# Fitting a minibinder to a Stenotrophomonas helix-turn-helix protein

A tyrosine sits among proline, leucine and methionine side chains on one helix of our target, a helix-turn-helix domain-containing protein from Stenotrophomonas.

Target sequence: MFVVWSKYYVRDRLGLQTDSQLAKLFGVSRSAVSQWPRNGMIPPLRRYMLQQQYPMLFPSEEPEDGGDSAD

Starting binder, 77 residues: PLSRADFERLRRRAREKARGNGGVVSARDMREVLRIVRRASASDSPTVRSIARIVERRGEVPADIVVDFLREVEAEQ

The predicted pose of the binder on its target:
């Protein structure tokens, strides 16, 4: 099991196998991705981007903390 | 290219605009930020292009995300 929002968690959910593929997805250098913490979350900007671009895979948590939307 | 002081001013302005708008930077203000960043760059970074697409679809962006975006654009220069 991967740390939630780690680069390994994100790669697994997207079906990507390498930092290079992840870098291409975000349009950043592979070096930048390799520097992201192995045991920590990817940067907030990148989490936001995934939630906006792939809402089916990375649902936003911000809405309705106490309310349940059936959508 | 934008200076460090220019990026600090853009981040401060984003926070100020969000304060009057529920913590989010409006689509209009975000488009202005993007125009400034794009005009100062010789090429559109993929980070800038990705945010521009999100603004086109959703419009507004949380202030903390705008601040992080500007920090990452600064690091890419």

The binder's third and fourth helices cover that tyrosine, Tyr48, along with target Pro44, Leu45 and Met49. Polar target residues Arg46 and Gln52 flank the patch. Every structure and binding effect described here is computed, not measured. Each mutant is built on and compared with the reference, the best design so far.

## I65E

Can glutamate replace binder Ile65, which rests against target Pro44 and Tyr48? Predicted binding is sharply reduced, and no reliable complex emerges. Burying a charge against these rings is probably costly.

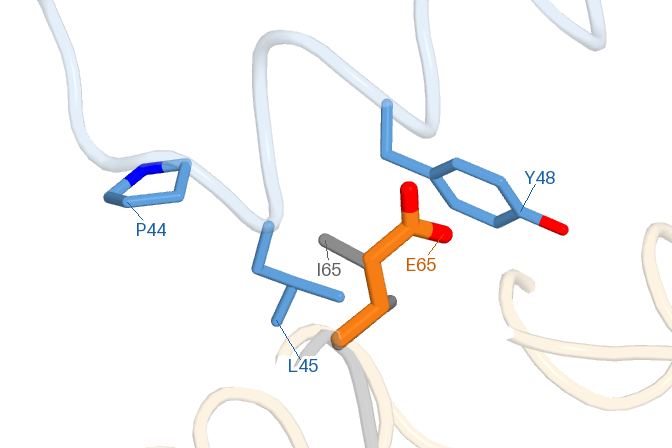
I65E overlaid on the reference pose near target Pro44, Leu45 and Tyr48, with the old side chain gray, the new one orange and target residues blue. These views use one predicted model apiece and draw its polar contacts as dashes; the text follows the consensus of the predictions, so the two can differ.

## R58E

Binder Arg58 touches and hydrogen-bonds to target Gln52. What does reversing its charge do? The mutant comes out behind in the prediction, its placement uncertain. Glutamate may be too short to keep the bond.

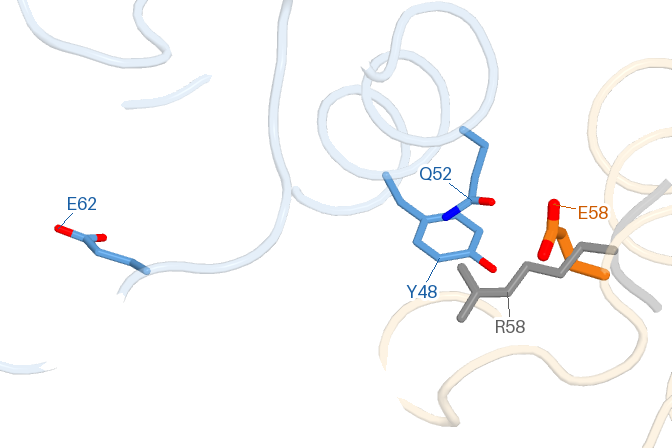
R58E with target Tyr48, Gln52 and Glu62.

## R58Y

Could tyrosine take over the bond from binder Arg58 to target Gln52? The predicted effect is strongly negative, with no dependable pose. Both replacements suggest that arginine's flexible reach matters.

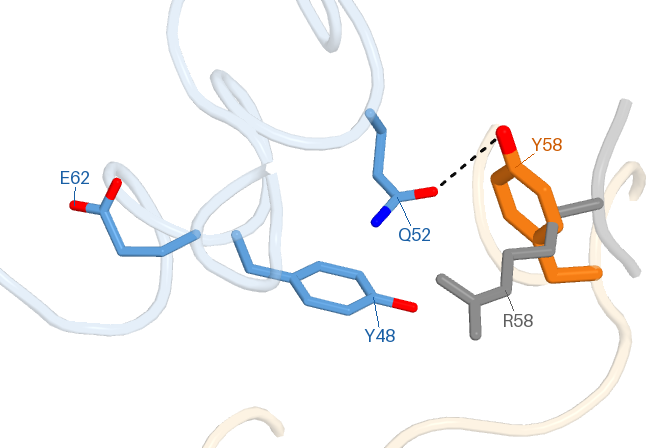
R58Y with target Tyr48, Gln52 and Glu62.

## R57S

What about serine at binder Arg57, which has no steady contact with the target? The substitution is predicted to impair binding. The pose becomes uncertain, and direct contacts do not explain why.

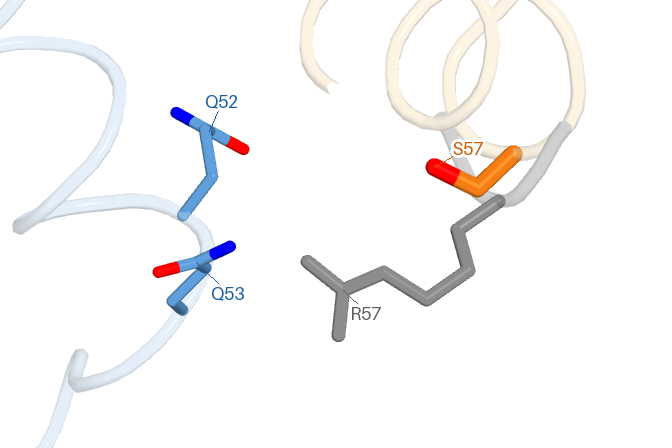
R57S near target Gln52 and Gln53.

## T47Y and I54V

Binder Thr47 hydrogen-bonds to target Arg46, while binder Ile54 lies against target Tyr48, Met49 and Gln52. What if the first grows and the second shrinks? This mutant falls far behind in the prediction, without a settled pose. A lost hydrogen bond or thinner packing could be responsible.

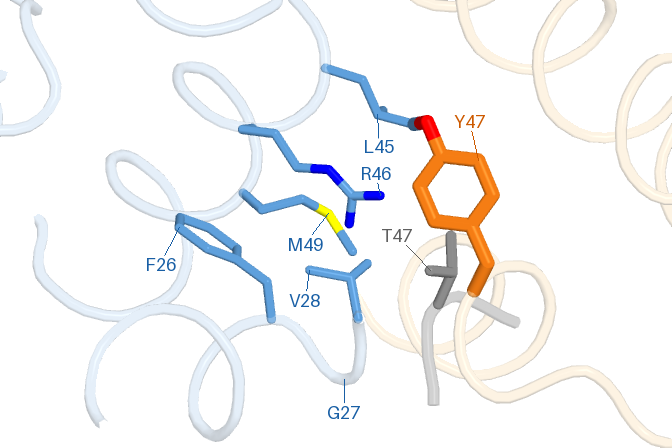
T47Y among target Phe26, Leu45, Arg46 and Met49.

## S50R and E72M

Binder Ser50 touches target Met49, and binder Glu72 meets target Leu45 and forms a salt bridge with Arg46. How do arginine and methionine fare in their places? They are predicted to diminish binding greatly, and no clear interface forms. Adding a positive charge while removing a negative one may suit target Arg46 poorly.

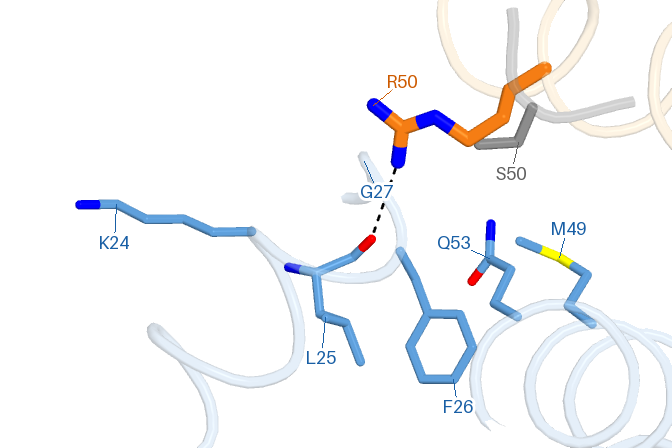
S50R near target Phe26, Met49 and Gln53.

## I65E and D68A

Binder Ile65 contacts target Pro44 and Tyr48, and binder Asp68 shares that proline. What happens when the acid moves from position 68 to 65? Predicted binding drops steeply, with no trustworthy pose. Removing the neighboring charge does not rescue I65E, consistent with position 65 needing a nonpolar residue.

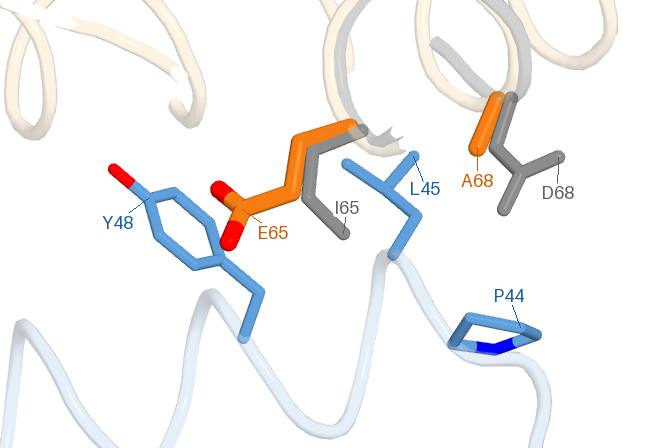
I65E and D68A overlaid on the reference pose beside target Pro44, Leu45 and Tyr48.

## R57Y

Binder Arg57 has no lasting target partner, so would an aromatic ring find one? The predicted effect is negative, and the placement is unclear. Since serine also falls behind, arginine may help indirectly, through charge or helix stability.

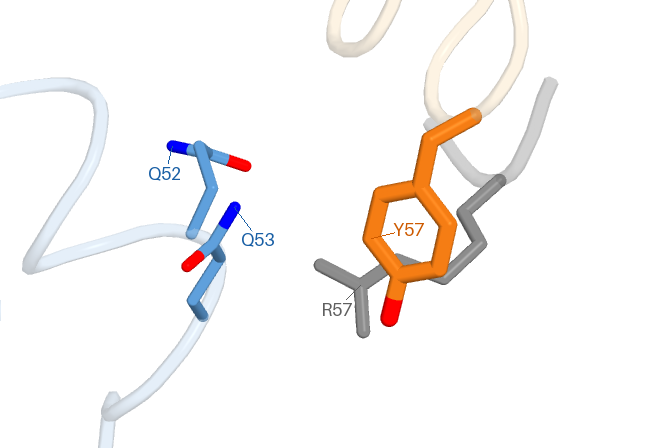
R57Y near target Gln52 and Gln53.

## I54H and E72Y

Can rings replace binder Ile54, which touches target Tyr48, Met49 and Gln52, and binder Glu72, which meets target Leu45 and Arg46? The pair is predicted to impair binding and yields no firm pose. Either altered nonpolar packing or the missing salt bridge could account for it.

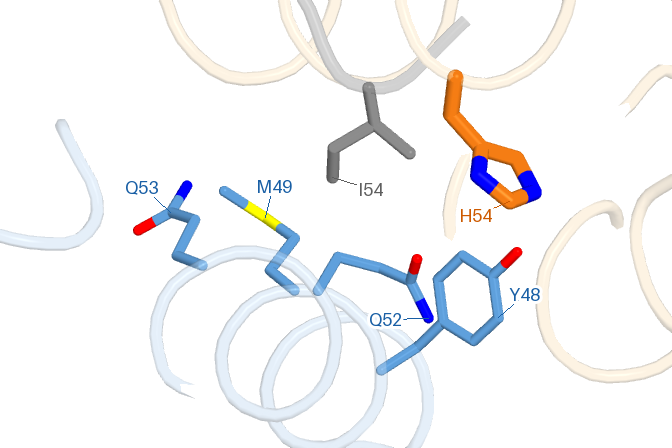
I54H facing target Tyr48, Met49 and Gln52.

## I54K

How does lysine do where binder Ile54 meets target Tyr48, Met49 and Gln52? It comes out far behind in the prediction, with the complex unresolved. This largely nonpolar surface probably cannot compensate a charge for losing its surrounding water.

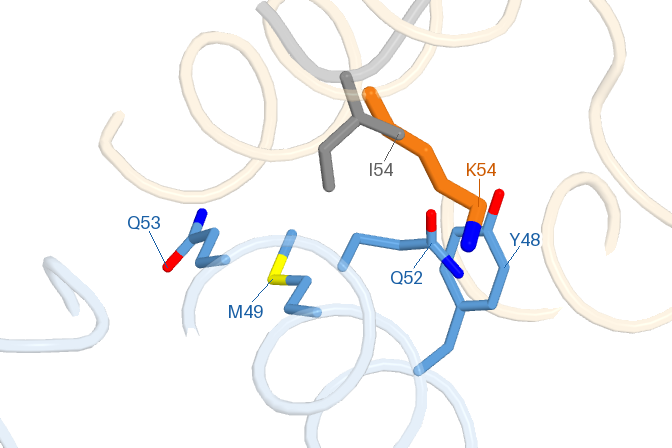
I54K overlaid on the reference pose by target Tyr48, Met49 and Gln52.

## S50F

Binder Ser50 touches only target Met49. Is there room for phenylalanine? The substitution is predicted to improve binding, and S50F joins the reference.

The ring spans target Tyr48, Met49 and Gln52, probably burying surface that serine leaves open. Elsewhere, binder Asp68 now touches target Leu45 and hydrogen-bonds to its backbone. Binder Ile51 and Ile54 lose target Met49, and binder Phe69 eases away from target Leu45.

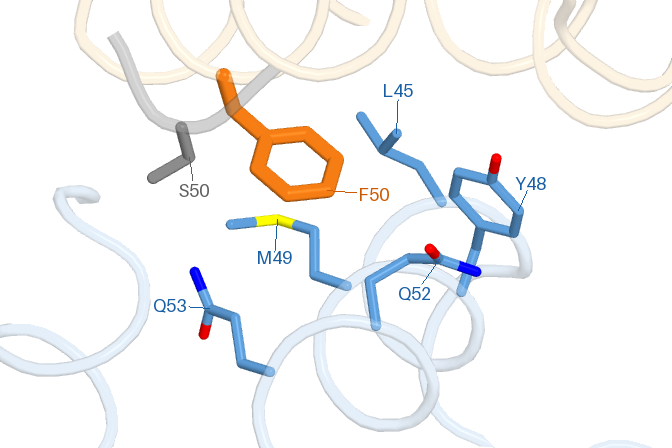
S50F with target Tyr48, Met49 and Gln52.

## F50L and I51T

Binder Phe50 covers target Tyr48, Met49 and Gln52, and binder Ile51 leans on target Leu45. Will smaller side chains serve? Predicted binding is greatly reduced. Binder Leu50 contacts target Phe26 instead, while binder Thr51 only grazes target Leu45 and Met49. Packing across the target helix seems to suffer, though neither substitution is tested alone.

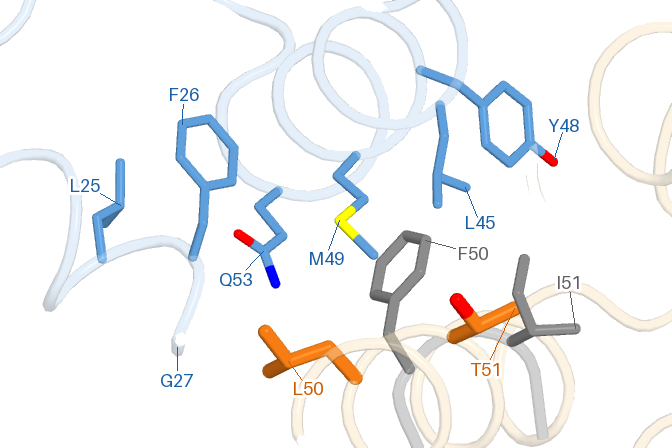
F50L and I51T with target Phe26, Leu45, Tyr48 and Met49.

## P46S

What if binder Pro46, which sits against Gly27 in a target loop, becomes serine? Predicted binding is essentially unchanged, so the reference keeps proline. Serine holds the contact and adds hydrogen bonds to the backbone of target Phe26 and Gly27, which may merely replace bonds to water.

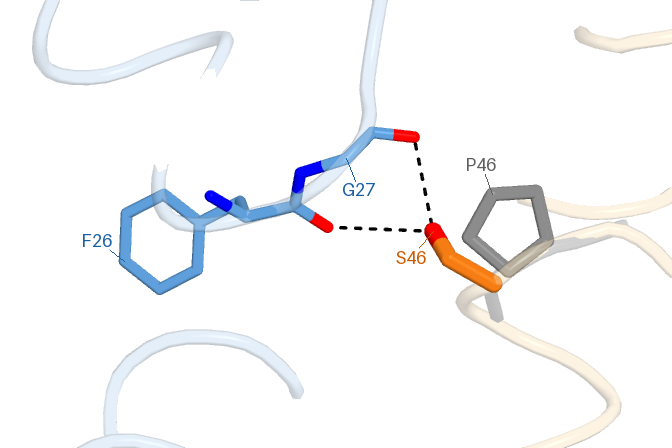
P46S beside target Phe26 and Gly27.

## F50W and I65F

Binder Phe50 lies on target Tyr48, Met49 and Gln52, and binder Ile65 on target Pro44, Leu45 and Tyr48. What does more bulk at both positions bring? The predicted effect is heavily negative, with no convincing pose. One or both new rings may crowd the interface.

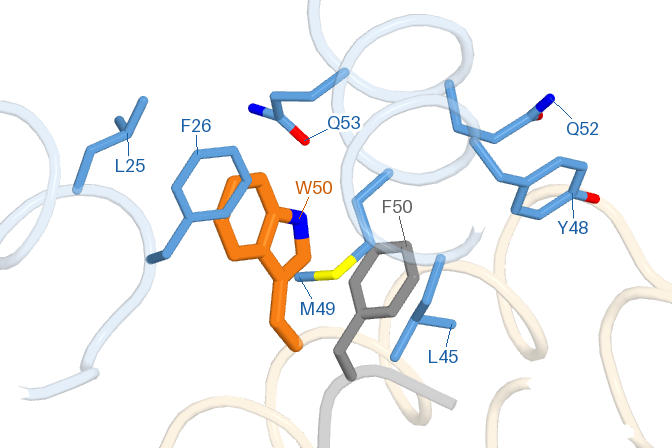
F50W among target Phe26, Tyr48, Met49 and Gln52.

## F50I and F69Y

Can isoleucine replace binder Phe50 over target Tyr48, Met49 and Gln52, while binder Phe69, just brushing target Leu45, gains a hydroxyl? The mutant trails far behind in the prediction and cannot be placed reliably. Isoleucine may cover less surface, or the hydroxyl may end up buried without a partner.

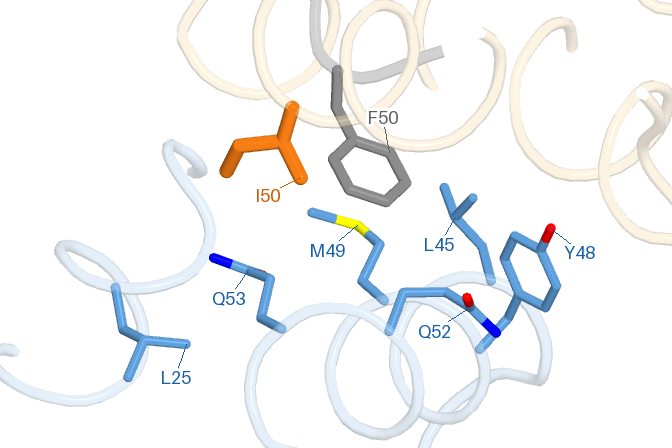
F50I near target Tyr48, Met49 and Gln52.

## I65V

Binder Ile65 touches target Pro44, Leu45 and Tyr48. Does trimming one carbon matter? Predicted binding stays about level, and the reference retains isoleucine. Valine loses target Pro44 but keeps Leu45 and Tyr48, apparently preserving the nonpolar packing that glutamate cannot supply.

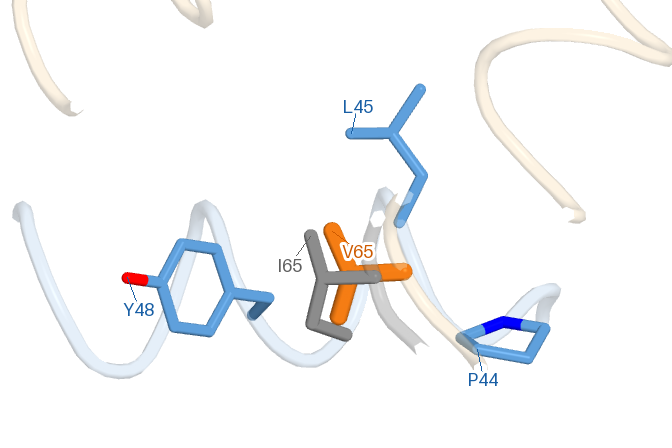
I65V with target Pro44, Leu45 and Tyr48.

## I51F and E72R

Binder Ile51 and Glu72 both touch target Leu45, and the glutamate pairs with target Arg46. What follows from enlarging one and reversing the other's charge? The combination is predicted to impair binding severely, leaving the pose in doubt. Crowding by the ring and repulsion between arginines are both plausible causes.

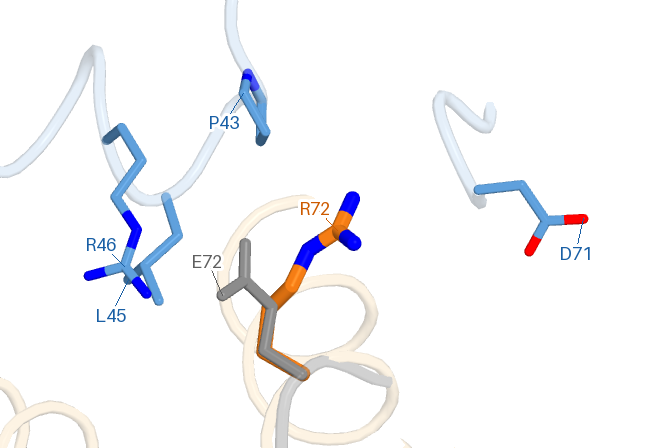
E72R near target Pro43, Leu45 and Arg46.

## P46S and D68S

Binder Pro46 contacts target Gly27, while binder Asp68 touches target Pro44 and Leu45 and bonds to the latter's backbone. How do two serines compare? The mutant comes out ahead in the prediction, and both substitutions enter the reference.

Binder Ser68 keeps the aspartate's contacts, and binder Ser46 adds a hydrogen bond to the target Gly27 backbone. Binder Glu72 gains target Pro43, while binder Phe50 loses target Gln52. Since P46S alone is neutral, the gain likely comes from D68S or the pairing. An uncharged hydroxyl may make the backbone bond at a lower cost of burial.

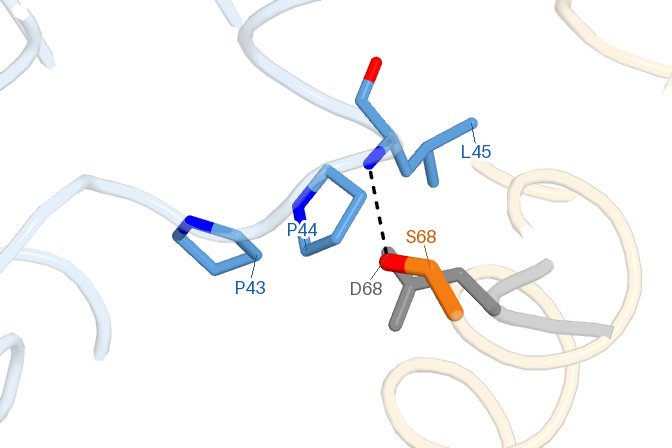
D68S beside target Pro43, Pro44 and Leu45.

## I65V and E72W

Binder Ile65 now rests on target Pro44 and Tyr48, and binder Glu72 touches target Pro43 while bridging to Arg46. What do valine and tryptophan do here? Together they are predicted to boost binding, and both are kept.

Binder Val65 meets target Leu45 and Tyr48, and binder Trp72 trades the salt bridge for contact with target Val28. Binder Phe50, Asp64 and Phe69 pick up target Gln52, Pro44 and Leu45, respectively, while binder Ser46 leaves target Gly27. I65V was neutral in an earlier reference, so tryptophan's reach to the nonpolar loop residue is the likelier source of the gain.

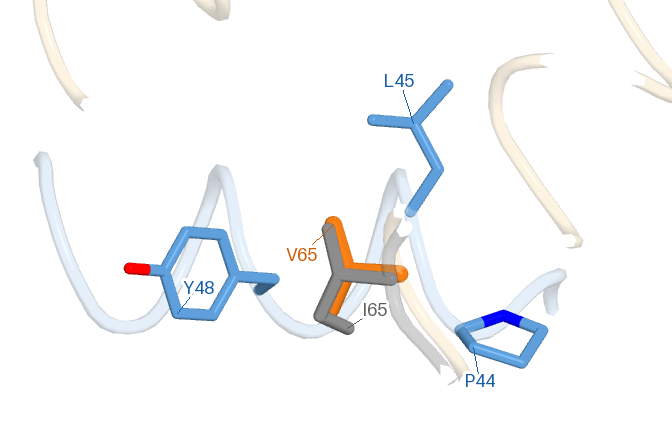
I65V against target Pro44, Leu45 and Tyr48.

## What this target wants

The best design carries P46S, S50F, I65V, D68S and E72W. It comes out far ahead of the start in the prediction, with a confidently modelled interface.

Final sequence: PLSRADFERLRRRAREKARGNGGVVSARDMREVLRIVRRASASDSSTVRFIARIVERRGEVPADVVVSFLRWVEAEQ

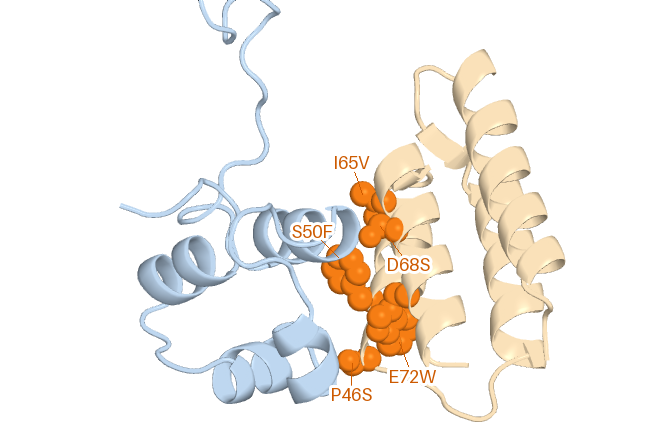
The final complex, with the target pale blue, the binder pale orange and side chains that differ from the start as orange spheres.

The predictions favor a nonpolar center over target Leu45, Tyr48 and Met49: phenylalanine at binder position 50, isoleucine at 51 and 54, and isoleucine or valine at 65. Around it, they favor hydrogen bonds from binder Thr47 to target Arg46, binder Arg58 to target Gln52, and binder Ser68 to the target Leu45 backbone. Binder Trp72 can reach target Val28, making the salt bridge dispensable in this setting. The preferences at 47, 51, 68 and 72 rest on paired substitutions and are less certain.

They disfavor a charge in the center, as with lysine at binder position 54 or glutamate at 65, and the tested replacements of binder Arg57 and Arg58. Bulk alone is no guide, since the pairs containing tryptophan at 50 or phenylalanine at 51 or 65 all fall far behind in the prediction.